The target was a bacterial protein annotated as chromosomal replication initiator DnaA C-terminal domain-containing protein.

Target sequence: MPDIFHAVDSVFGNDPTLARVLKIYLCRQHTVEKLKVIGTNFGISASAVSHACKRVTDRIRINSKLRKKIEKINKKLNRSRSKT

Starting nanobody, numbered sequentially along the chain: QVQLVESGGGSAQPGGSLRLSCAVSGSISSIDAVGWFRQAPGKQRELVARIYSLGGEKNYADSVKGRFTISRDNGWNTVYLQSNSLKPEDSAVYYCNVDLFYLETGPGGDYWGQGTQVTVSS

Computed backbone of the complex, before any changes:
Amino acid sequence: MPDIFHAVDSVFGNDPTLARVLKIYLCRQHTVEKLKVIGTNFGISASAVSHACKRVTDRIRINSKLRKKIEKINKKLNRSRSKT
Amino acid sequence: QVQLVESGGGSAQPGGSLRLSCAVSGSISSIDAVGWFRQAPGKQRELVARIYSLGGEKNYADSVKGRFTISRDNGWNTVYLQSNSLKPEDSAVYYCNVDLFYLETGPGGDYWGQGTQVTVSS
């Protein structure tokens, strides 16, 4: 998860609230961790993680500028994590 | 945990303007969207305008496009609805609404103010 947090902060670090919800979302997308484990990292419940991820997914669907920024982060993480 | 207080309602002449304000306080760290809804007597509550925190997209009901503008301050402490070219059909109770991405314990849910009356004379 630390690599995910760093990647989000590099793009969204000037908006801590936005960065936080995107960290939650990208942890769900890029790790095999259960929702409860992700939630522990943010002091929130598994249910809170699930609802946050659903809403972020909906917002990415409708906002092409946001979607492009997320793709940039995804490319960074995919190269970093592809060493399996 | 979120408190919403609307203001700026009142009476207007057709073609006039009103600026509605919504003061947002409490736990605002996970705001997803802020919006304005309205309800006229005997009608269902309808969306008027909404602004999203992710990407800043604004959505308007077709009936108000070009006449109403939603905006907010930098901290999301106040959200505005600038209502121009008012018509008698715009008469309603206007409600501020805040949607959160999440609460610490679960779903974010949504929060509503008490409403402010807008009356446009015919």

All structures and binding effects described here came from computational prediction, and none was measured.

The first mutant changed the binder's Asp32 to Asn. This CDR1 aspartate had packed against the target's Arg55 and formed salt bridges with both that arginine and Arg59. Against the starting nanobody, predicted binding was stronger, and the mutant became the parent sequence.

Asn32 still lay against the target's Arg55, without the salt bridges. Elsewhere, the binder's Glu57 paired with target Arg59, the Leu54 backbone hydrogen-bonded to the same arginine, and Phe101 made a backbone-to-backbone hydrogen bond with target Ala52. The binder's Glu104 and Thr105 lost their hydrogen bonds to target Ser45. The benefit may have come from this wider resettling of the loops.

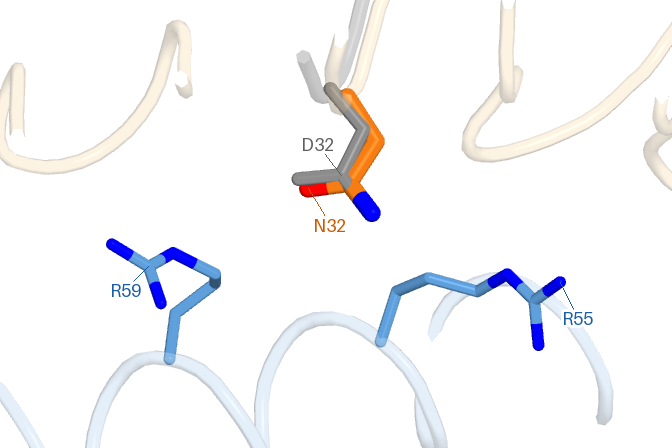
Asp32 to Asn beside target Arg55 and Arg59, with the old side chain in gray, the new one in orange and target residues in blue. These views use one predicted model apiece and draw its polar contacts as dashes; the description keeps to bonds found in a majority of the models.

Next came Gly109 to Pro, at a CDR3 position that only grazed the target's His51. When introduced into this binder, the mutation was predicted to impair binding severely, and it was dropped. The mutant could not be placed on the target with confidence. Glycine permits backbone angles that proline's ring forbids, so the loop may have lost a shape it needed.

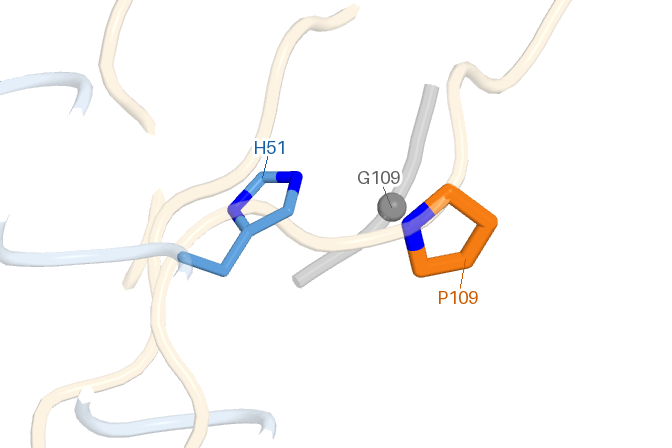
Gly109 to Pro near target His51, with the mutant laid onto the parent's pose.

The binder's Ser30, in CDR1, made only glancing contact with the target's Thr17. With Ser30 to Leu, predicted binding suffered, and the serine stayed. The leucine found no lasting partner on the target, which suggested that this edge of the interface offered no pocket for a larger hydrophobic group.

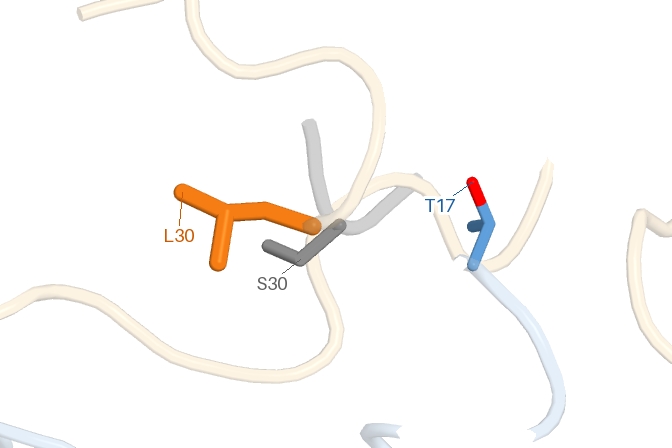
Ser30 to Leu near target Thr17.

In CDR2, Glu57 formed a salt bridge with the target's Arg59 and rested against its Asn63. Glu57 to Ser, compared with the parent sequence, was predicted to reduce affinity sharply and was not kept. No reliable binding pose emerged. Serine carries no charge, and losing the ion pair with the arginine was the likely cause.

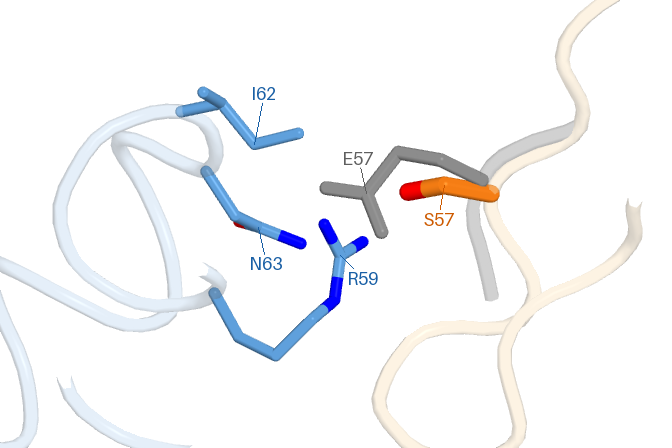
Glu57 to Ser, laid onto the parent's pose, with target Arg59, Ile62 and Asn63.

Another CDR2 mutant changed Ser53 to Leu, where the serine just brushed the target's Leu18. Versus the parent sequence, it was predicted to bind far worse and was set aside. Despite the hydrophobic neighbor, the new leucine made no consistent contact with the target. Its bulk may instead have disturbed the loop that presented the binder's Tyr52 and Leu54.

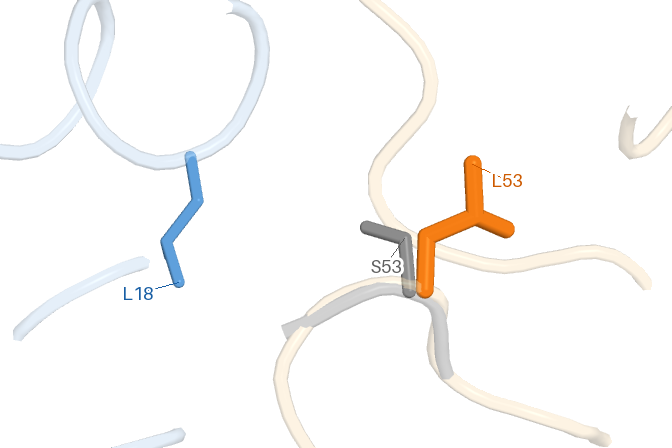
Ser53 to Leu near target Leu18.

Leu100 to Ile altered a CDR3 residue in marginal contact with the target's His51 and Arg55. In the prediction, this mutant engaged the target much less strongly than the parent sequence did, so the leucine remained. Its pose was uncertain, and such light contacts did not explain so large a loss. Isoleucine branches closer to the backbone than leucine, which might have strained this stretch of CDR3.

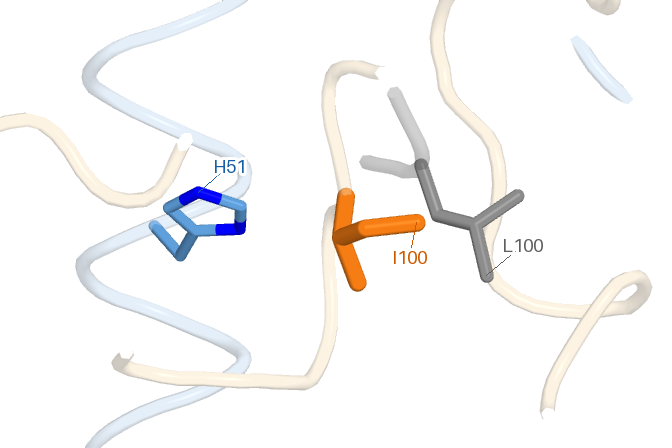
Leu100 to Ile near target His51.

Tyr52 to Ala removed a CDR2 ring that packed against the target's Arg59. Set against the parent sequence, predicted binding was far weaker, and the mutation was discarded. The model gave no dependable arrangement of the complex. An aromatic face can support an arginine's long side chain and flat, charged tip, and alanine's methyl group probably could not do that job.

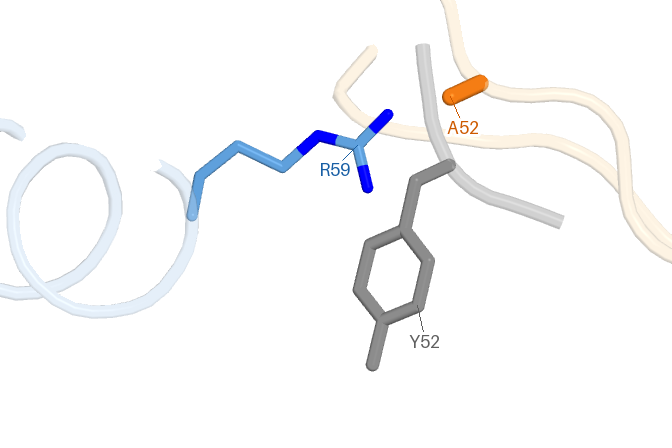
Tyr52 to Ala beside target Arg59.

The next mutant changed Gly108 to Gln, at a CDR3 position that scarcely reached the target's His51. Introducing it improved predicted binding, and it joined Asn32 in the parent sequence. The glutamine packed against Ala48 and His51 on a target helix. It apparently filled space that glycine had left empty, with a polar tip suited to a partly exposed site.

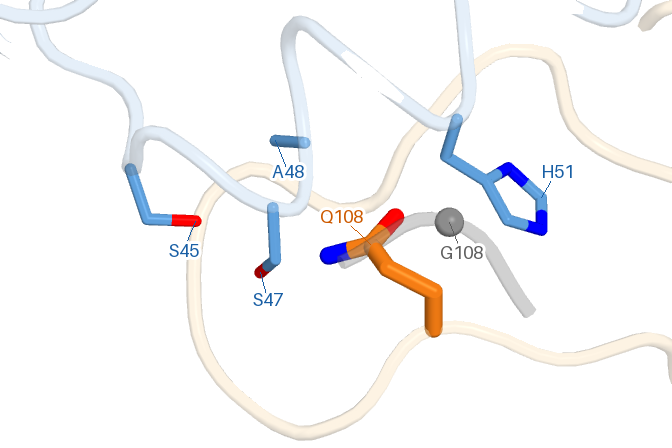
Gly108 to Gln with target Ser45, Ser47, Ala48 and His51.

Two mutations were then made together, Ser30 to Gly and Glu57 to Asp. The serine had lightly touched the target's Thr17, while the glutamate held its salt bridge to target Arg59. With this pair, predicted binding improved, and both were carried into the parent sequence.

Gly30 remained at the fringe of the interface. Asp57 kept the salt bridge while also packing against and hydrogen-bonding to Asn63, in a target loop. The binder's Tyr102 gained packing on target Val21 but lost it on Ala48, Phe101 lost its packing on target Val56, and Leu54 gave up its backbone hydrogen bond to target Arg59. The shorter acid may have been better placed to serve two partners, but neither mutation was tested alone, so the credit could not be assigned.

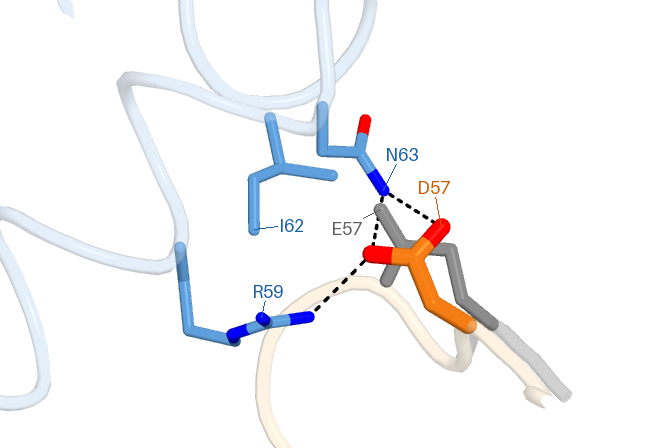
Glu57 to Asp with target Arg59, Ile62 and Asn63.

The binder's Asp99, in CDR3, formed a salt bridge with the target's Arg55. Asp99 to Phe was predicted to lower affinity greatly relative to the parent sequence, and the aspartate was retained. The mutant had no well-defined pose. With position 32 already neutral, this mutation removed the arginine's remaining acidic partner and put a bulky ring in its place, either of which could have been costly.

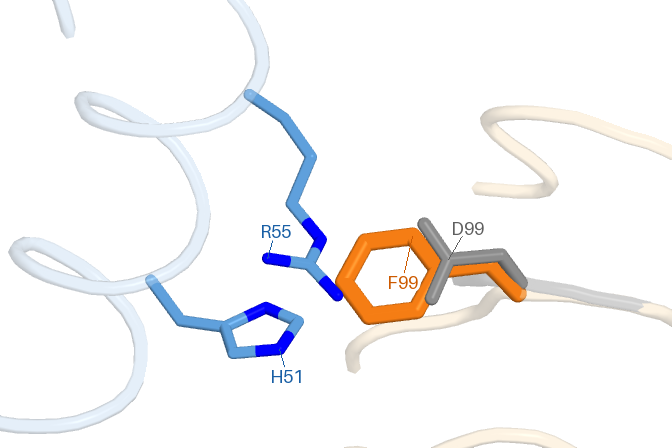
Asp99 to Phe, laid onto the parent's pose, near target His51 and Arg55.

A double mutant in CDR2 combined Tyr52 to Gln with Gly55 to Thr. The tyrosine had lain against the target's Arg59, and the glycine backbone had hydrogen-bonded to target Asn63. Versus the parent sequence, the mutant bound far worse in the prediction, and neither mutation was adopted. No trustworthy pose was found. Loss of the ring, a branched side chain in place of glycine, or both could have been responsible.

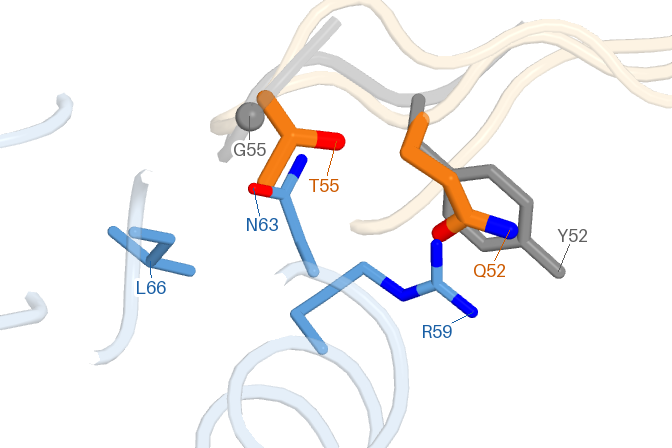
Tyr52 to Gln and Gly55 to Thr, laid onto the parent's pose, with target Arg59, Asn63 and Leu66.

Tyr102 to Phe removed a single hydroxyl from CDR3. The tyrosine had packed among the target's Val21, Ile24, Ile44 and Ala52 and hydrogen-bonded to the backbone of that valine. The modelled mutant engaged the target much less strongly than the parent sequence did, and it was not pursued. Phenylalanine kept all of that packing and even reached target Ala48, but the hydrogen bond was gone. The hydroxyl therefore seemed to be an important anchor in an otherwise hydrophobic pocket.

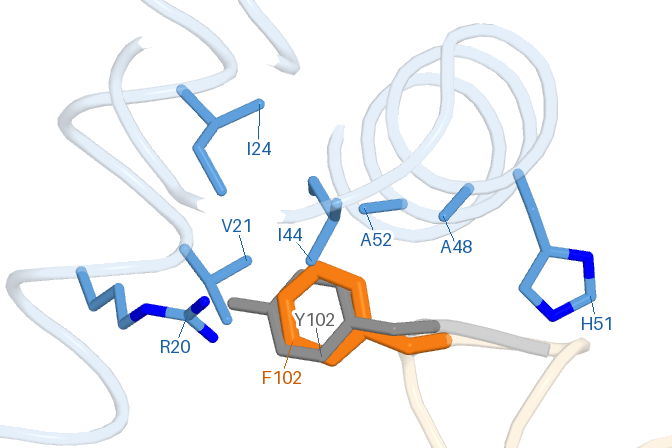
Tyr102 to Phe among target Arg20, Val21, Ile24, Ile44, Ala48, His51 and Ala52.

Position 32 of the binder was revisited with Asn32 to Trp, replacing the amide that rested on the target's Arg55. Predicted binding was much weaker than for the parent sequence, so the asparagine stayed. The complex could not be modelled with confidence. Tryptophan can stack well on arginine, but a site that had accommodated aspartate and asparagine probably lacked room for its two rings.

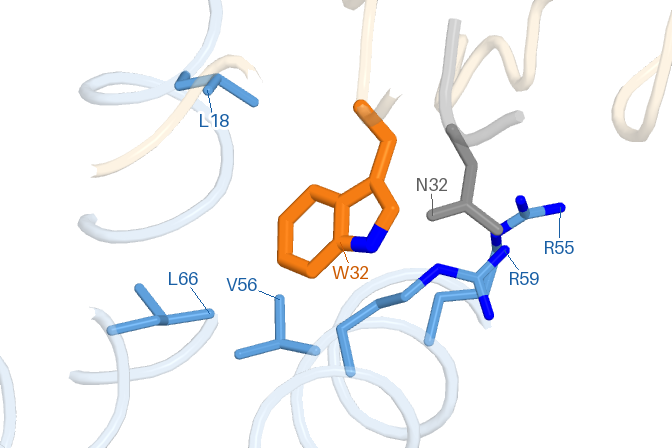
Asn32 to Trp with target Leu18, Arg55, Val56, Arg59 and Leu66.

Phe101 to Tyr added a hydroxyl to a CDR3 ring that packed on the target's Val21 and Arg55, at a residue whose backbone paired with that of target Ala52. Placed in this binder, the mutation was predicted to impair binding heavily and was left out.

Tyr101 preserved those contacts and added a backbone hydrogen bond to target Arg55. The binder's Leu54 also regained its backbone hydrogen bond to target Arg59, and Asp57 packed against that arginine. These contacts did not account for the loss. One possibility was the cost of burying a polar hydroxyl in hydrophobic surroundings.

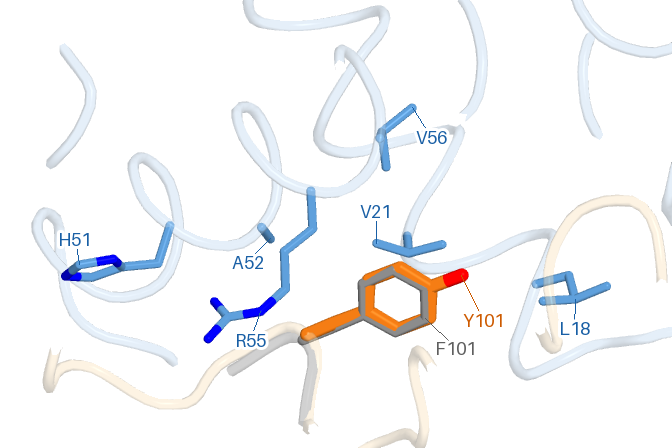
Phe101 to Tyr with target Leu18, Val21, His51, Ala52, Arg55 and Val56.

Tyr52 to Gln was then tested alone, again replacing the binder ring that lay on the target's Arg59. Predicted binding suffered badly, and the tyrosine was kept. Once more no convincing pose appeared, so this mutation was damaging even without Gly55 to Thr. Since neither alanine nor glutamine could substitute, the arginine appeared to need a broad aromatic surface.

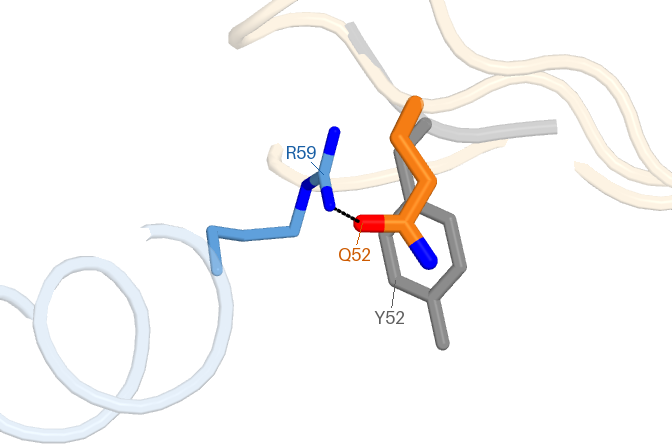
Tyr52 to Gln beside target Arg59.

Gly55 to Ile changed the CDR2 residue whose backbone hydrogen-bonded to the target's Asn63. Compared with the parent sequence, it was predicted to reduce affinity steeply and was not taken forward. The binder's placement became uncertain. Isoleucine, like the threonine tried earlier, branches next to the backbone, and it may have distorted the turn or crowded the target.

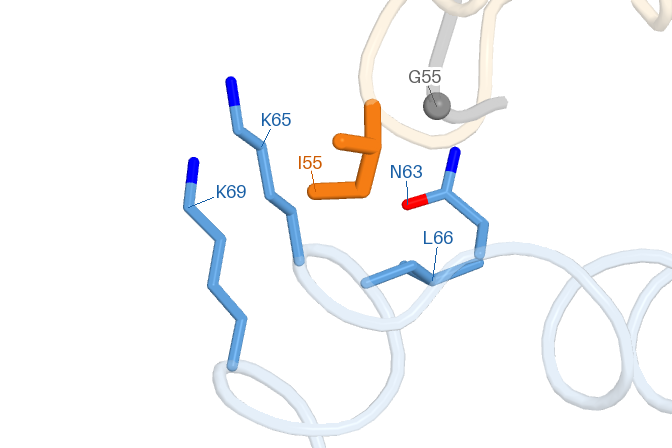
Gly55 to Ile near target Asn63, Lys65, Leu66 and Lys69.

Asp57 to Gln replaced the binder acid that formed a salt bridge with the target's Arg59 and both packed on and hydrogen-bonded to its Asn63. Versus the parent sequence, the mutant was predicted to bind far worse, and the aspartate remained. Glutamine made only a hydrogen bond to the arginine and lost the asparagine contacts. Both acids had been accommodated here and both neutral residues had fared poorly, which pointed to a need for negative charge.

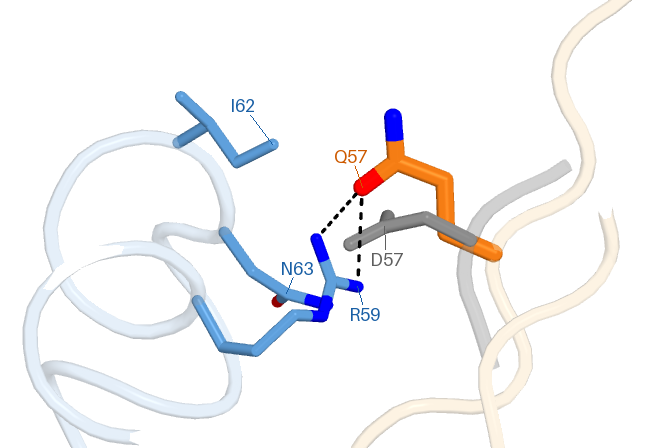
Asp57 to Gln with target Arg59, Ile62 and Asn63.

The best design carried Ser30 to Gly, Asp32 to Asn, Glu57 to Asp and Gly108 to Gln. It was predicted to bind far better than the starting nanobody, with a confidently modelled interface.

Final sequence: QVQLVESGGGSAQPGGSLRLSCAVSGSISGINAVGWFRQAPGKQRELVARIYSLGGDKNYADSVKGRFTISRDNGWNTVYLQSNSLKPEDSAVYYCNVDLFYLETGPQGDYWGQGTQVTVSS

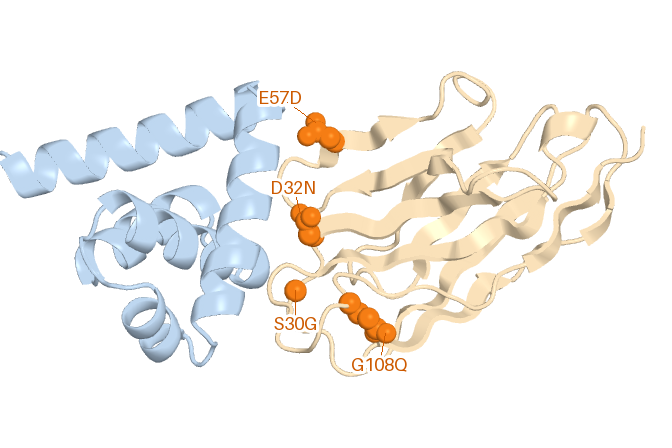
The final complex, with the target in pale blue, the binder in pale orange and the side chains that differ from the start as orange spheres.

The predictions favored a binder that gave each of two helical arginines on the target an acid and an aromatic ring. Target Arg55 was met by the binder's Asp99 and Phe101, with the small, neutral Asn32 alongside. Target Arg59 was met by Asp57 and Tyr52, and the nearby target Asn63 took hydrogen bonds from Asp57 and the Gly55 backbone.

The target's hydrophobic surfaces called for closely matched side chains. The binder's Leu54, never mutated, covered target Leu18, Leu22, Val56 and Leu66. Tyrosine was favored at binder position 102, where it could both pack and bond to the backbone of target Val21, whereas position 101 favored a ring without a hydroxyl. Glutamine was preferred to glycine at 108, although in the final model it was the binder's Leu103 that packed on target His51.

The predictions argued against removing the binder's charge at 57 or 99, losing the ring at 52, or adding bulk at 30, 32, 53 or 55. They also disfavored isoleucine at 100 and proline at 109, where residues that hardly met the target may have mattered for the shape of the loop.